# Substitutions in a minibinder against an Actinoplanes DMP19 domain protein

The target is the DNA mimic protein DMP19 C-terminal domain-containing protein from Actinoplanes.

Target sequence: MNVIDAVWKRACGHQGGGVGDRHLSALLLVHGAMLNGGAGTAVVGFDPAELRAAVEACEYFGLNGLASLFREIPAAAASADDEERLNAAFQDMDPDGLMVPAAFEDRYAATPEDFDPVAKRRFGRGER

Starting binder sequence: MYREDLTKKELDDLQTKFLIVAFGSRILYKLFPDDGEDVDAGKAIEELNKIFADEEKFQKIKKIFLEIIE

A model of the two together, with the target as the first chain:
Amino acid sequence: MNVIDAVWKRACGHQGGGVGDRHLSALLLVHGAMLNGGAGTAVVGFDPAELRAAVEACEYFGLNGLASLFREIPAAAASADDEERLNAAFQDMDPDGLMVPAAFEDRYAATPEDFDPVAKRRFGRGER
Amino acid sequence: MYREDLTKKELDDLQTKFLIVAFGSRILYKLFPDDGEDVDAGKAIEELNKIFADEEKFQKIKKIFLEIIE
């Protein structure tokens, strides 16, 4: 498993301590909810603090359009029209579902020090 | 429906589905790194959601997924 895969995997387990790790964990979870079921799913799946952390993470990764969309997720709780509008906006913004993985690779390449170190071995664990 | 309406298990299962989807988006990006290609993540997620609707299948996938990210 390469370094970038290892960082992504540990972010799914919420295990990295660097500022980049924490932002990645917050972002991938809410982005995953939008992919899974849209704004109506995301509004049920998270408390306000989790949504705010995802907005900050979007900004960290340079995804300011997505940050604006995520700020509006709470509107889906009380309005089917808002839910539909947010889902359409998300589909237009991220039609292939890949904008977060792509932004992560760019940010990791630019500021790898923001993420906890990863073991140097290529493709999995082993004895040194 | 509000977050407070879910049991702890239901919320945990819901967030696990989000993580499985997020993990899959990384795999798709590795296979199809050009954002301009015909990647149909929406279709892939539709099929995954059909599997998630089968509670027995979901619990098997959840167990394996948690072992993978452990």

All structures and binding effects described here are computational predictions, not experimental measurements.

## Step 1: L19I and R26V

Against the starting design, the L19I and R26V variant is predicted to have sharply reduced affinity. Both positions lie in binder helix 1, where L19 rests against target C12 and L29, and R26 meets target W8 and forms salt bridges with D5 and E105. Valine cannot pair with those acids, but the variant has no reliable placement, so neither substitution can be singled out. The start remains the running best.

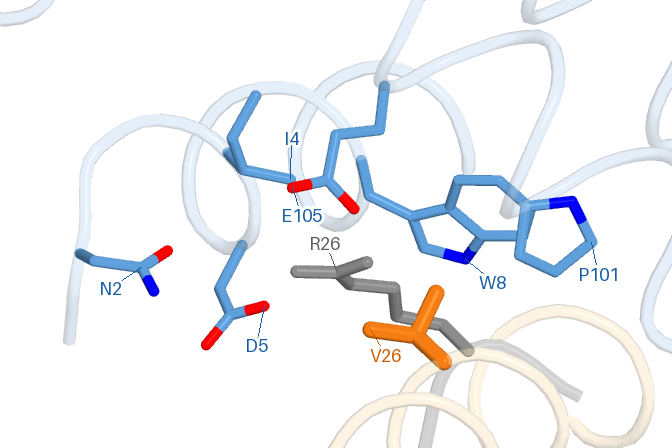
R26V near target D5, W8 and E105, with the old side chain gray, the new one orange and target residues blue. The close-ups each come from a single predicted structure, whose polar contacts are dashed; the text follows the consensus of the predictions, so the two can differ.

## Step 2: M1Y, R3N and F23I

Due to M1Y, R3N and F23I, the modelled interaction is severely undermined. In the binder's opening loop, M1 touches target V44, while R3 engages the target's G45 backbone and E50. Binder F23, in helix 1, lies against target K9 and C12. The variant's binding geometry is too uncertain to show which change matters, and none is kept.

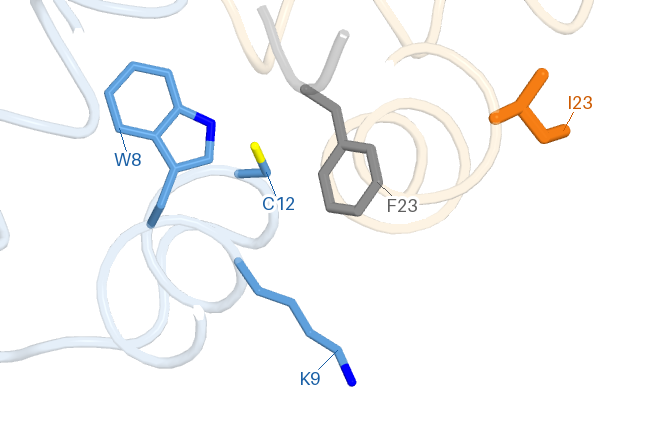
F23I beside target W8, K9 and C12, with the variant laid onto the earlier pose.

## Step 3: Y2K and F32K

Y2K and F32K, compared with the running best, produce tighter predicted binding. Binder position 2, in the opening loop, only grazes the target with either side chain. In binder helix 1, F32 merely brushes target L98, whereas K32 forms a salt bridge with target D96. Binder R3 also gains a hydrogen bond to the target's V44 backbone. The new charge pair is a plausible cause, though it is not tested alone. Both substitutions are carried forward.

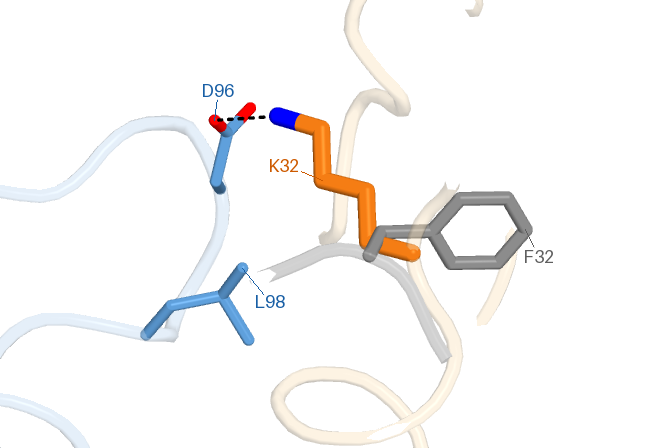
F32K beside target D96 and L98.

## Step 4: Y29V

Y29V makes predicted binding much weaker. The tyrosine in binder helix 1 spreads over target L98, P101, A102 and E105, while valine holds no lasting contact. Binder K32 and A41 also lose touch with target D96, which suggests that the broad ring seats this whole end of the interface. Y29 stays.

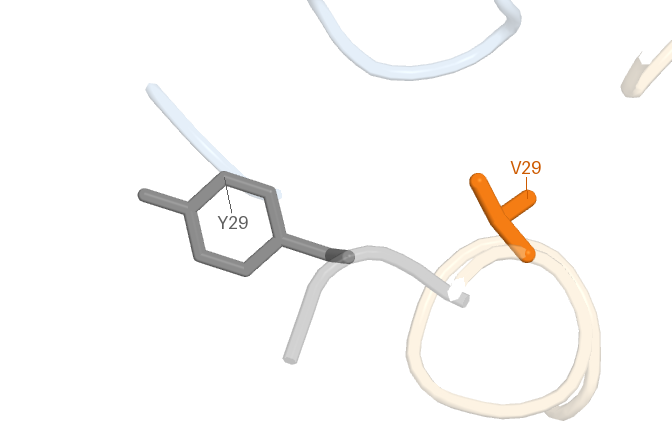
Y29V, with the old binder laid onto the new pose and no target residue close enough to draw.

## Step 5: R3Y and N49T

In the modelled complex, R3Y with N49T is a roughly affinity-neutral change. In the binder's loop, Y3 stays against target F46 and D47 but gives up the arginine's hydrogen bonds to the target backbone. In binder helix 2, T49 touches target N36 without the hydrogen bonds that N49 makes. Those bonds appear dispensable or compensated here, and the running best is unchanged.

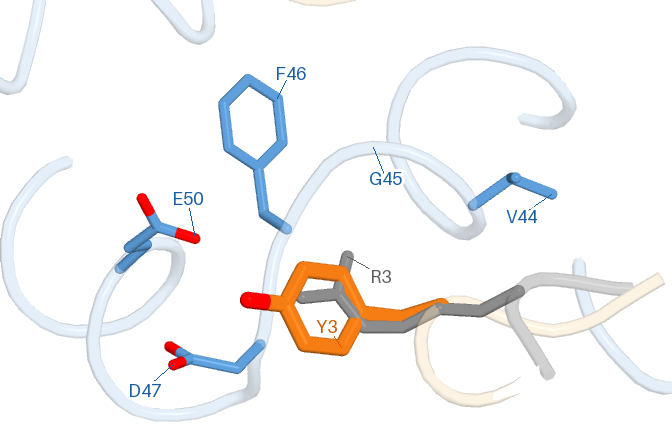
R3Y beside target V44, G45, F46 and D47.

## Step 6: A41Y

With A41Y, the predicted interaction is essentially undisturbed. The alanine in binder helix 2 meets target D96, and the tyrosine reaches target L35 instead. The larger side chain seems only to trade contacts, and it is not adopted.

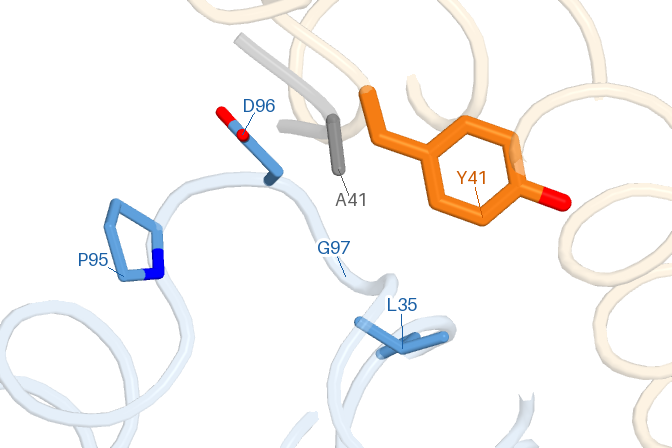
A41Y near target L35 and D96.

## Step 7: R3Y and L14P

R3Y and L14P produce far looser predicted binding than the running best. Binder L14 only skims target T41, V44 and G45, yet the variant cannot be placed with confidence. Since R3Y is tolerated in step 5, suspicion falls on the proline, which lacks a backbone amide hydrogen and may distort helix 1. Neither is kept.

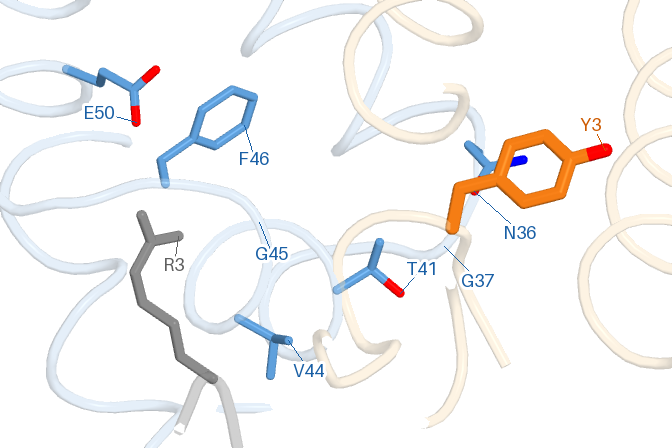
R3Y near target V44, G45 and F46, with the variant laid onto the earlier pose.

## Step 8: A22H and R26W

A22H and R26W make computed binding much weaker. In binder helix 1, A22 sits against target L28 and hydrogen-bonds through its backbone to target W8. H22 loses that bond while making another to target H31. Binder W26 touches a wider surface, including target I4, P101 and F104, but cannot form salt bridges. Binder F18 also loses target L29 and G45, so the added bulk may displace the helix. Both substitutions are dropped.

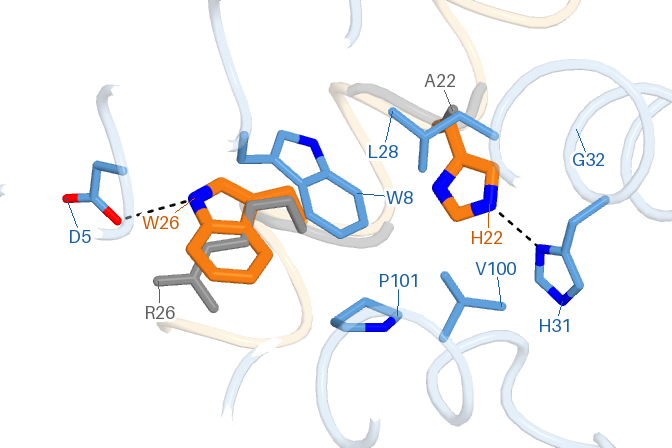
A22H and R26W among target D5, W8, L28, H31 and P101.

## Step 9: R26V

R26V alone is predicted to be about affinity-neutral. The valine keeps contact with target W8 but loses the salt bridges to D5 and E105. Binder Y29 gains a hydrogen bond to target E105, perhaps in compensation. This points to L19I, or the combination, as the trouble in step 1, although the background now differs. The running best keeps R26.

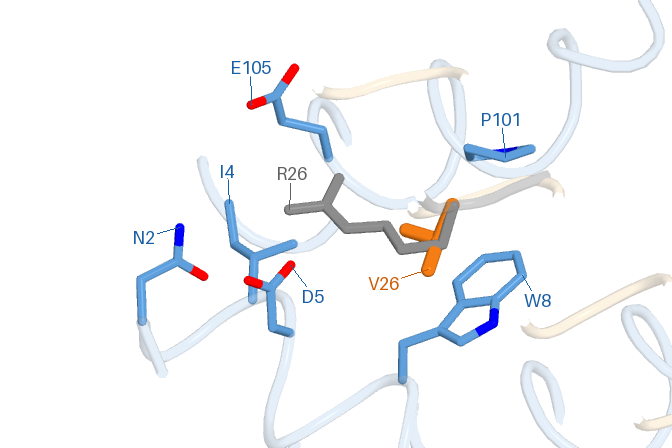
R26V near target D5, W8 and E105.

## Step 10: F52L

Due to F52L, the modelled interaction is reinforced. This position in binder helix 2 scarcely reaches target N36 before or after, so its own contacts do not explain the gain. Elsewhere, binder V21 gains target N36, binder A41 gains target L98, and binder I45 moves from target N36 to G97. The smaller side chain may let the helices settle differently. F52L joins the running best.

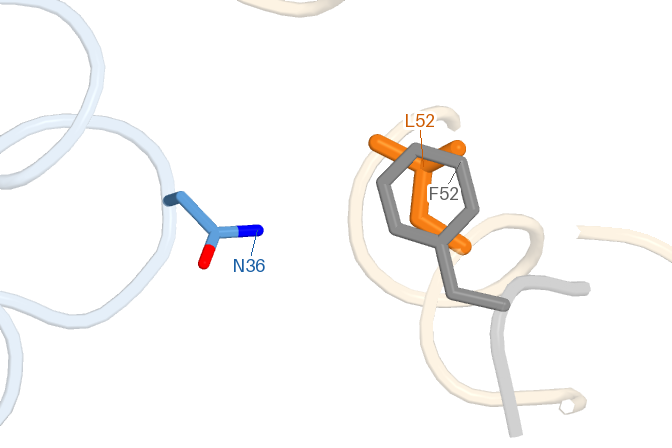
F52L near target N36.

## Step 11: M1Y, L6Q and R26K

Compared with the running best, M1Y, L6Q and R26K produce looser predicted binding. Binder positions 1 and 6 both let go of target V44, and binder R3 loses its hydrogen bonds to the target backbone. Binder K26 preserves the salt bridges and adds contact with target P101 and F104. The loosened opening loop, where polar glutamine replaces leucine, is therefore the likelier cause. The set is not retained.

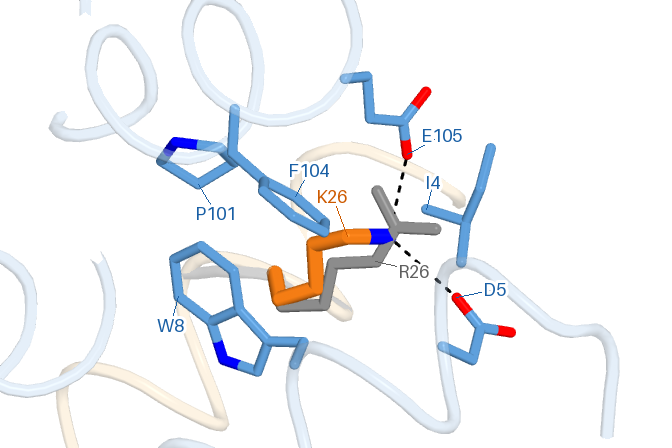
R26K among target D5, W8, P101, F104 and E105.

## Step 12: F18N and A41R

F18N and A41R make predicted binding far weaker. In binder helix 1, F18 covers target L29, G32, A33, N36, T41, G45 and F46, a surface whose small residues leave room for a ring. N18 retains only target G32, A33 and a hydrogen bond to N36. Binder Q15 also loses its bond to target E50, and binder K32 its bridge to target D96. R41 keeps the alanine's partners, so the missing ring probably dominates. Neither is carried forward.

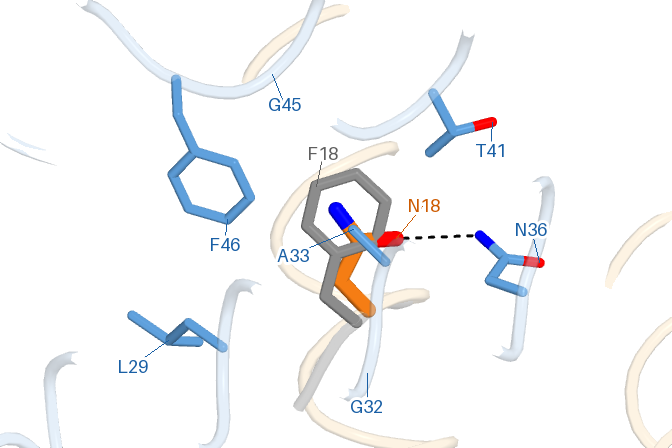
F18N among target L29, G32, A33, N36 and F46.

## Step 13: R26K, P33Y and G42Q

For the binder in complex with the target, R26K, P33Y and G42Q together are predicted to enhance affinity. K26 again bridges target D5 and E105 while reaching P101 and F104. Binder Y33, in helix 1, comes faintly into contact with target D96 and L98, where proline had no stable partner. Binder Q42, in helix 2, remains as peripheral as the glycine.

Replacing proline and glycine may steady the helices, but no single substitution can take the credit. The gain comes despite binder D34 approaching the like charge of target E105, and this variant becomes the running best.

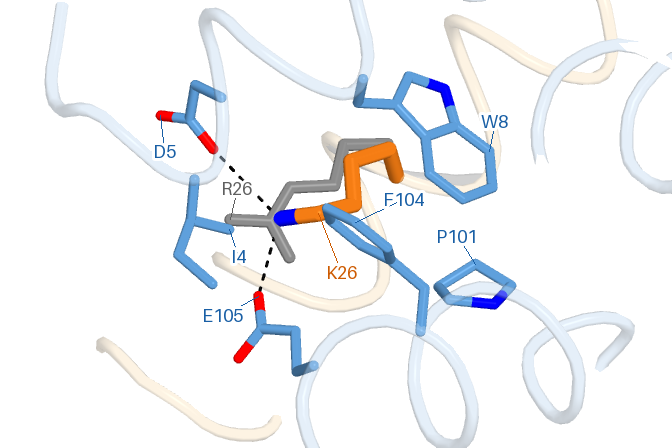
R26K beside target D5, W8, F104 and E105.

## Step 14: L6V, Q42Y and I45T

With L6V, Q42Y and I45T, the computed interaction is largely undisturbed. The shorter binder residues V6 and T45 draw back from target V44 and L35, respectively, while binder Y42 settles against target Q91. Gains and losses may cancel, and the running best stands.

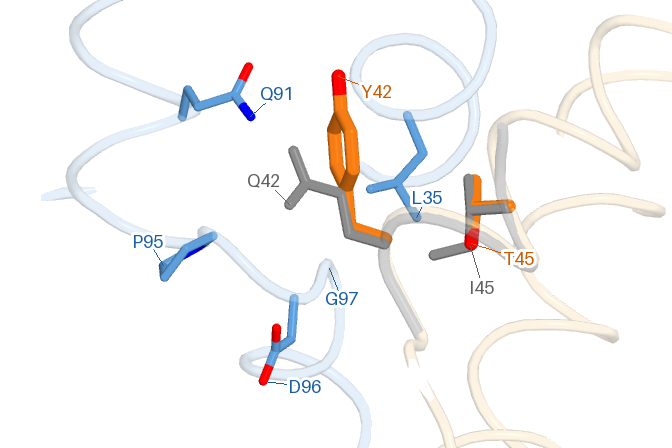
Q42Y and I45T near target L35, Q91 and D96.

## Step 15: M1V and K32R

M1V and K32R produce predicted binding about equivalent to that of the running best. Binder position 1 remains at the fringe of target V44. Binder R32 keeps the salt bridge to target D96 and adds contact with L98, suggesting that either positive side chain serves. Neither substitution is adopted.

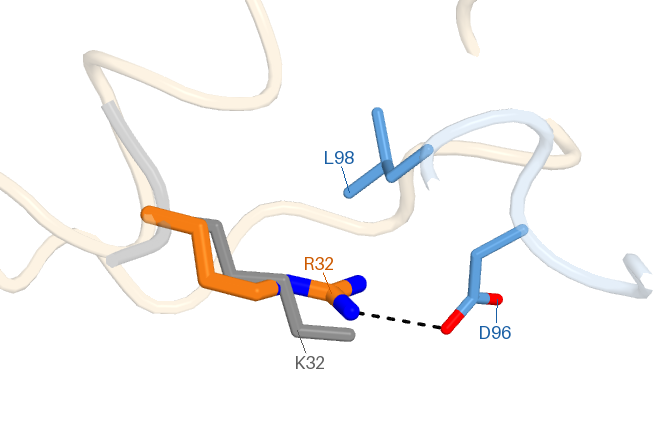
K32R beside target D96 and L98.

## Step 16: L19F, N49Y and E70N

L19F, N49Y and E70N make modelled binding weaker. Binder F19 adds target H14 and L28 to the leucine's partners. Binder Y49 lies against target N36 and G37 but forfeits hydrogen bonds to L35 and N36, and the binder's terminal residue stays marginal to target Q15. Because similar bonds are lost without clear cost in step 5, crowding by either new ring is a plausible explanation. The running best is retained.

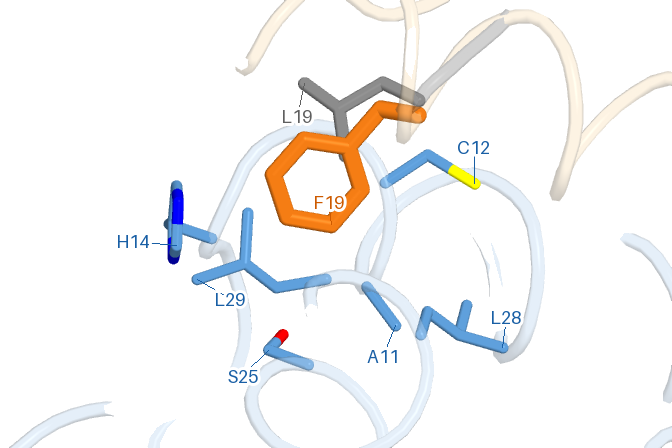
L19F among target C12, H14, L28 and L29.

## Step 17: A22Y and Q42F

The A22Y and Q42F variant is predicted to have greatly reduced affinity. Binder Y22 touches target C12 and L28 but loses the backbone bond to W8, and its neighbour F23 parts from target K9 and C12. Binder F42 meets target Q91, as the tolerated tyrosine does in step 14. Bulk at position 22 is thus the probable cause, in keeping with step 8, and neither is kept.

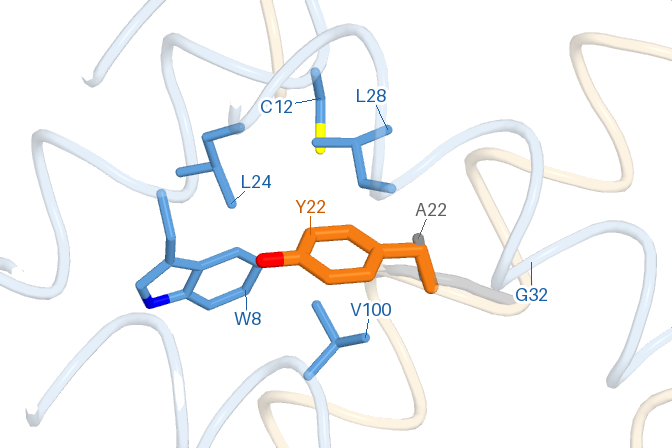
A22Y among target W8, C12 and L28.

## The final design

The best design overall comes from step 13. It carries Y2K, R26K, F32K, P33Y, G42Q and F52L, and its predicted binding is far better than that of the start.

Final binder sequence: MKREDLTKKELDDLQTKFLIVAFGSKILYKLKYDDGEDVDAQKAIEELNKILADEEKFQKIKKIFLEIIE

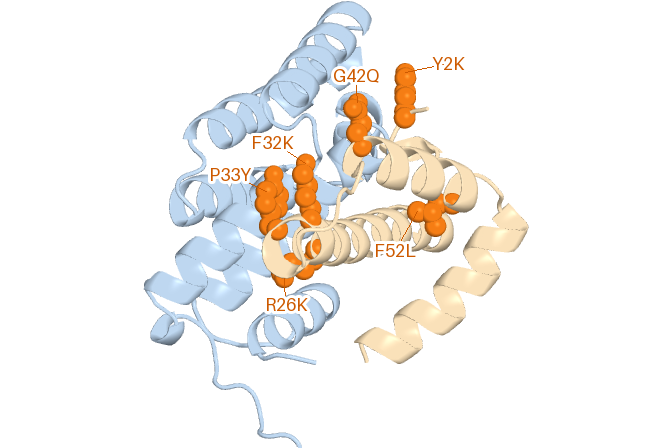
The final complex, with the target pale blue, the binder pale orange and side chains that differ from the start as orange spheres.

## What this target wants from a binder

The predictions favor an interface carried by binder helix 1. Aromatic F18 covers the target surface around G32 and F46, and aromatic Y29 spans target L98 to E105. Between them, a small A22 lets the binder backbone approach target W8, flanked by hydrophobic L19 and F23. Of these binder positions, only 29 is tested alone.

Lysine or arginine suits binder position 32, opposite target D96. Lysine at position 26 pairs with target D5 and E105, although valine is tolerated there in one background. At the margins, the predictions favor leucine at binder position 52 and, tentatively, helix-friendly residues at 33 and 42 and a nonpolar residue at 6.

The changes to avoid are shrinking binder residues 18 or 29, enlarging 22, and placing proline at 14. A larger side chain that touches more of the target does not by itself improve predicted binding.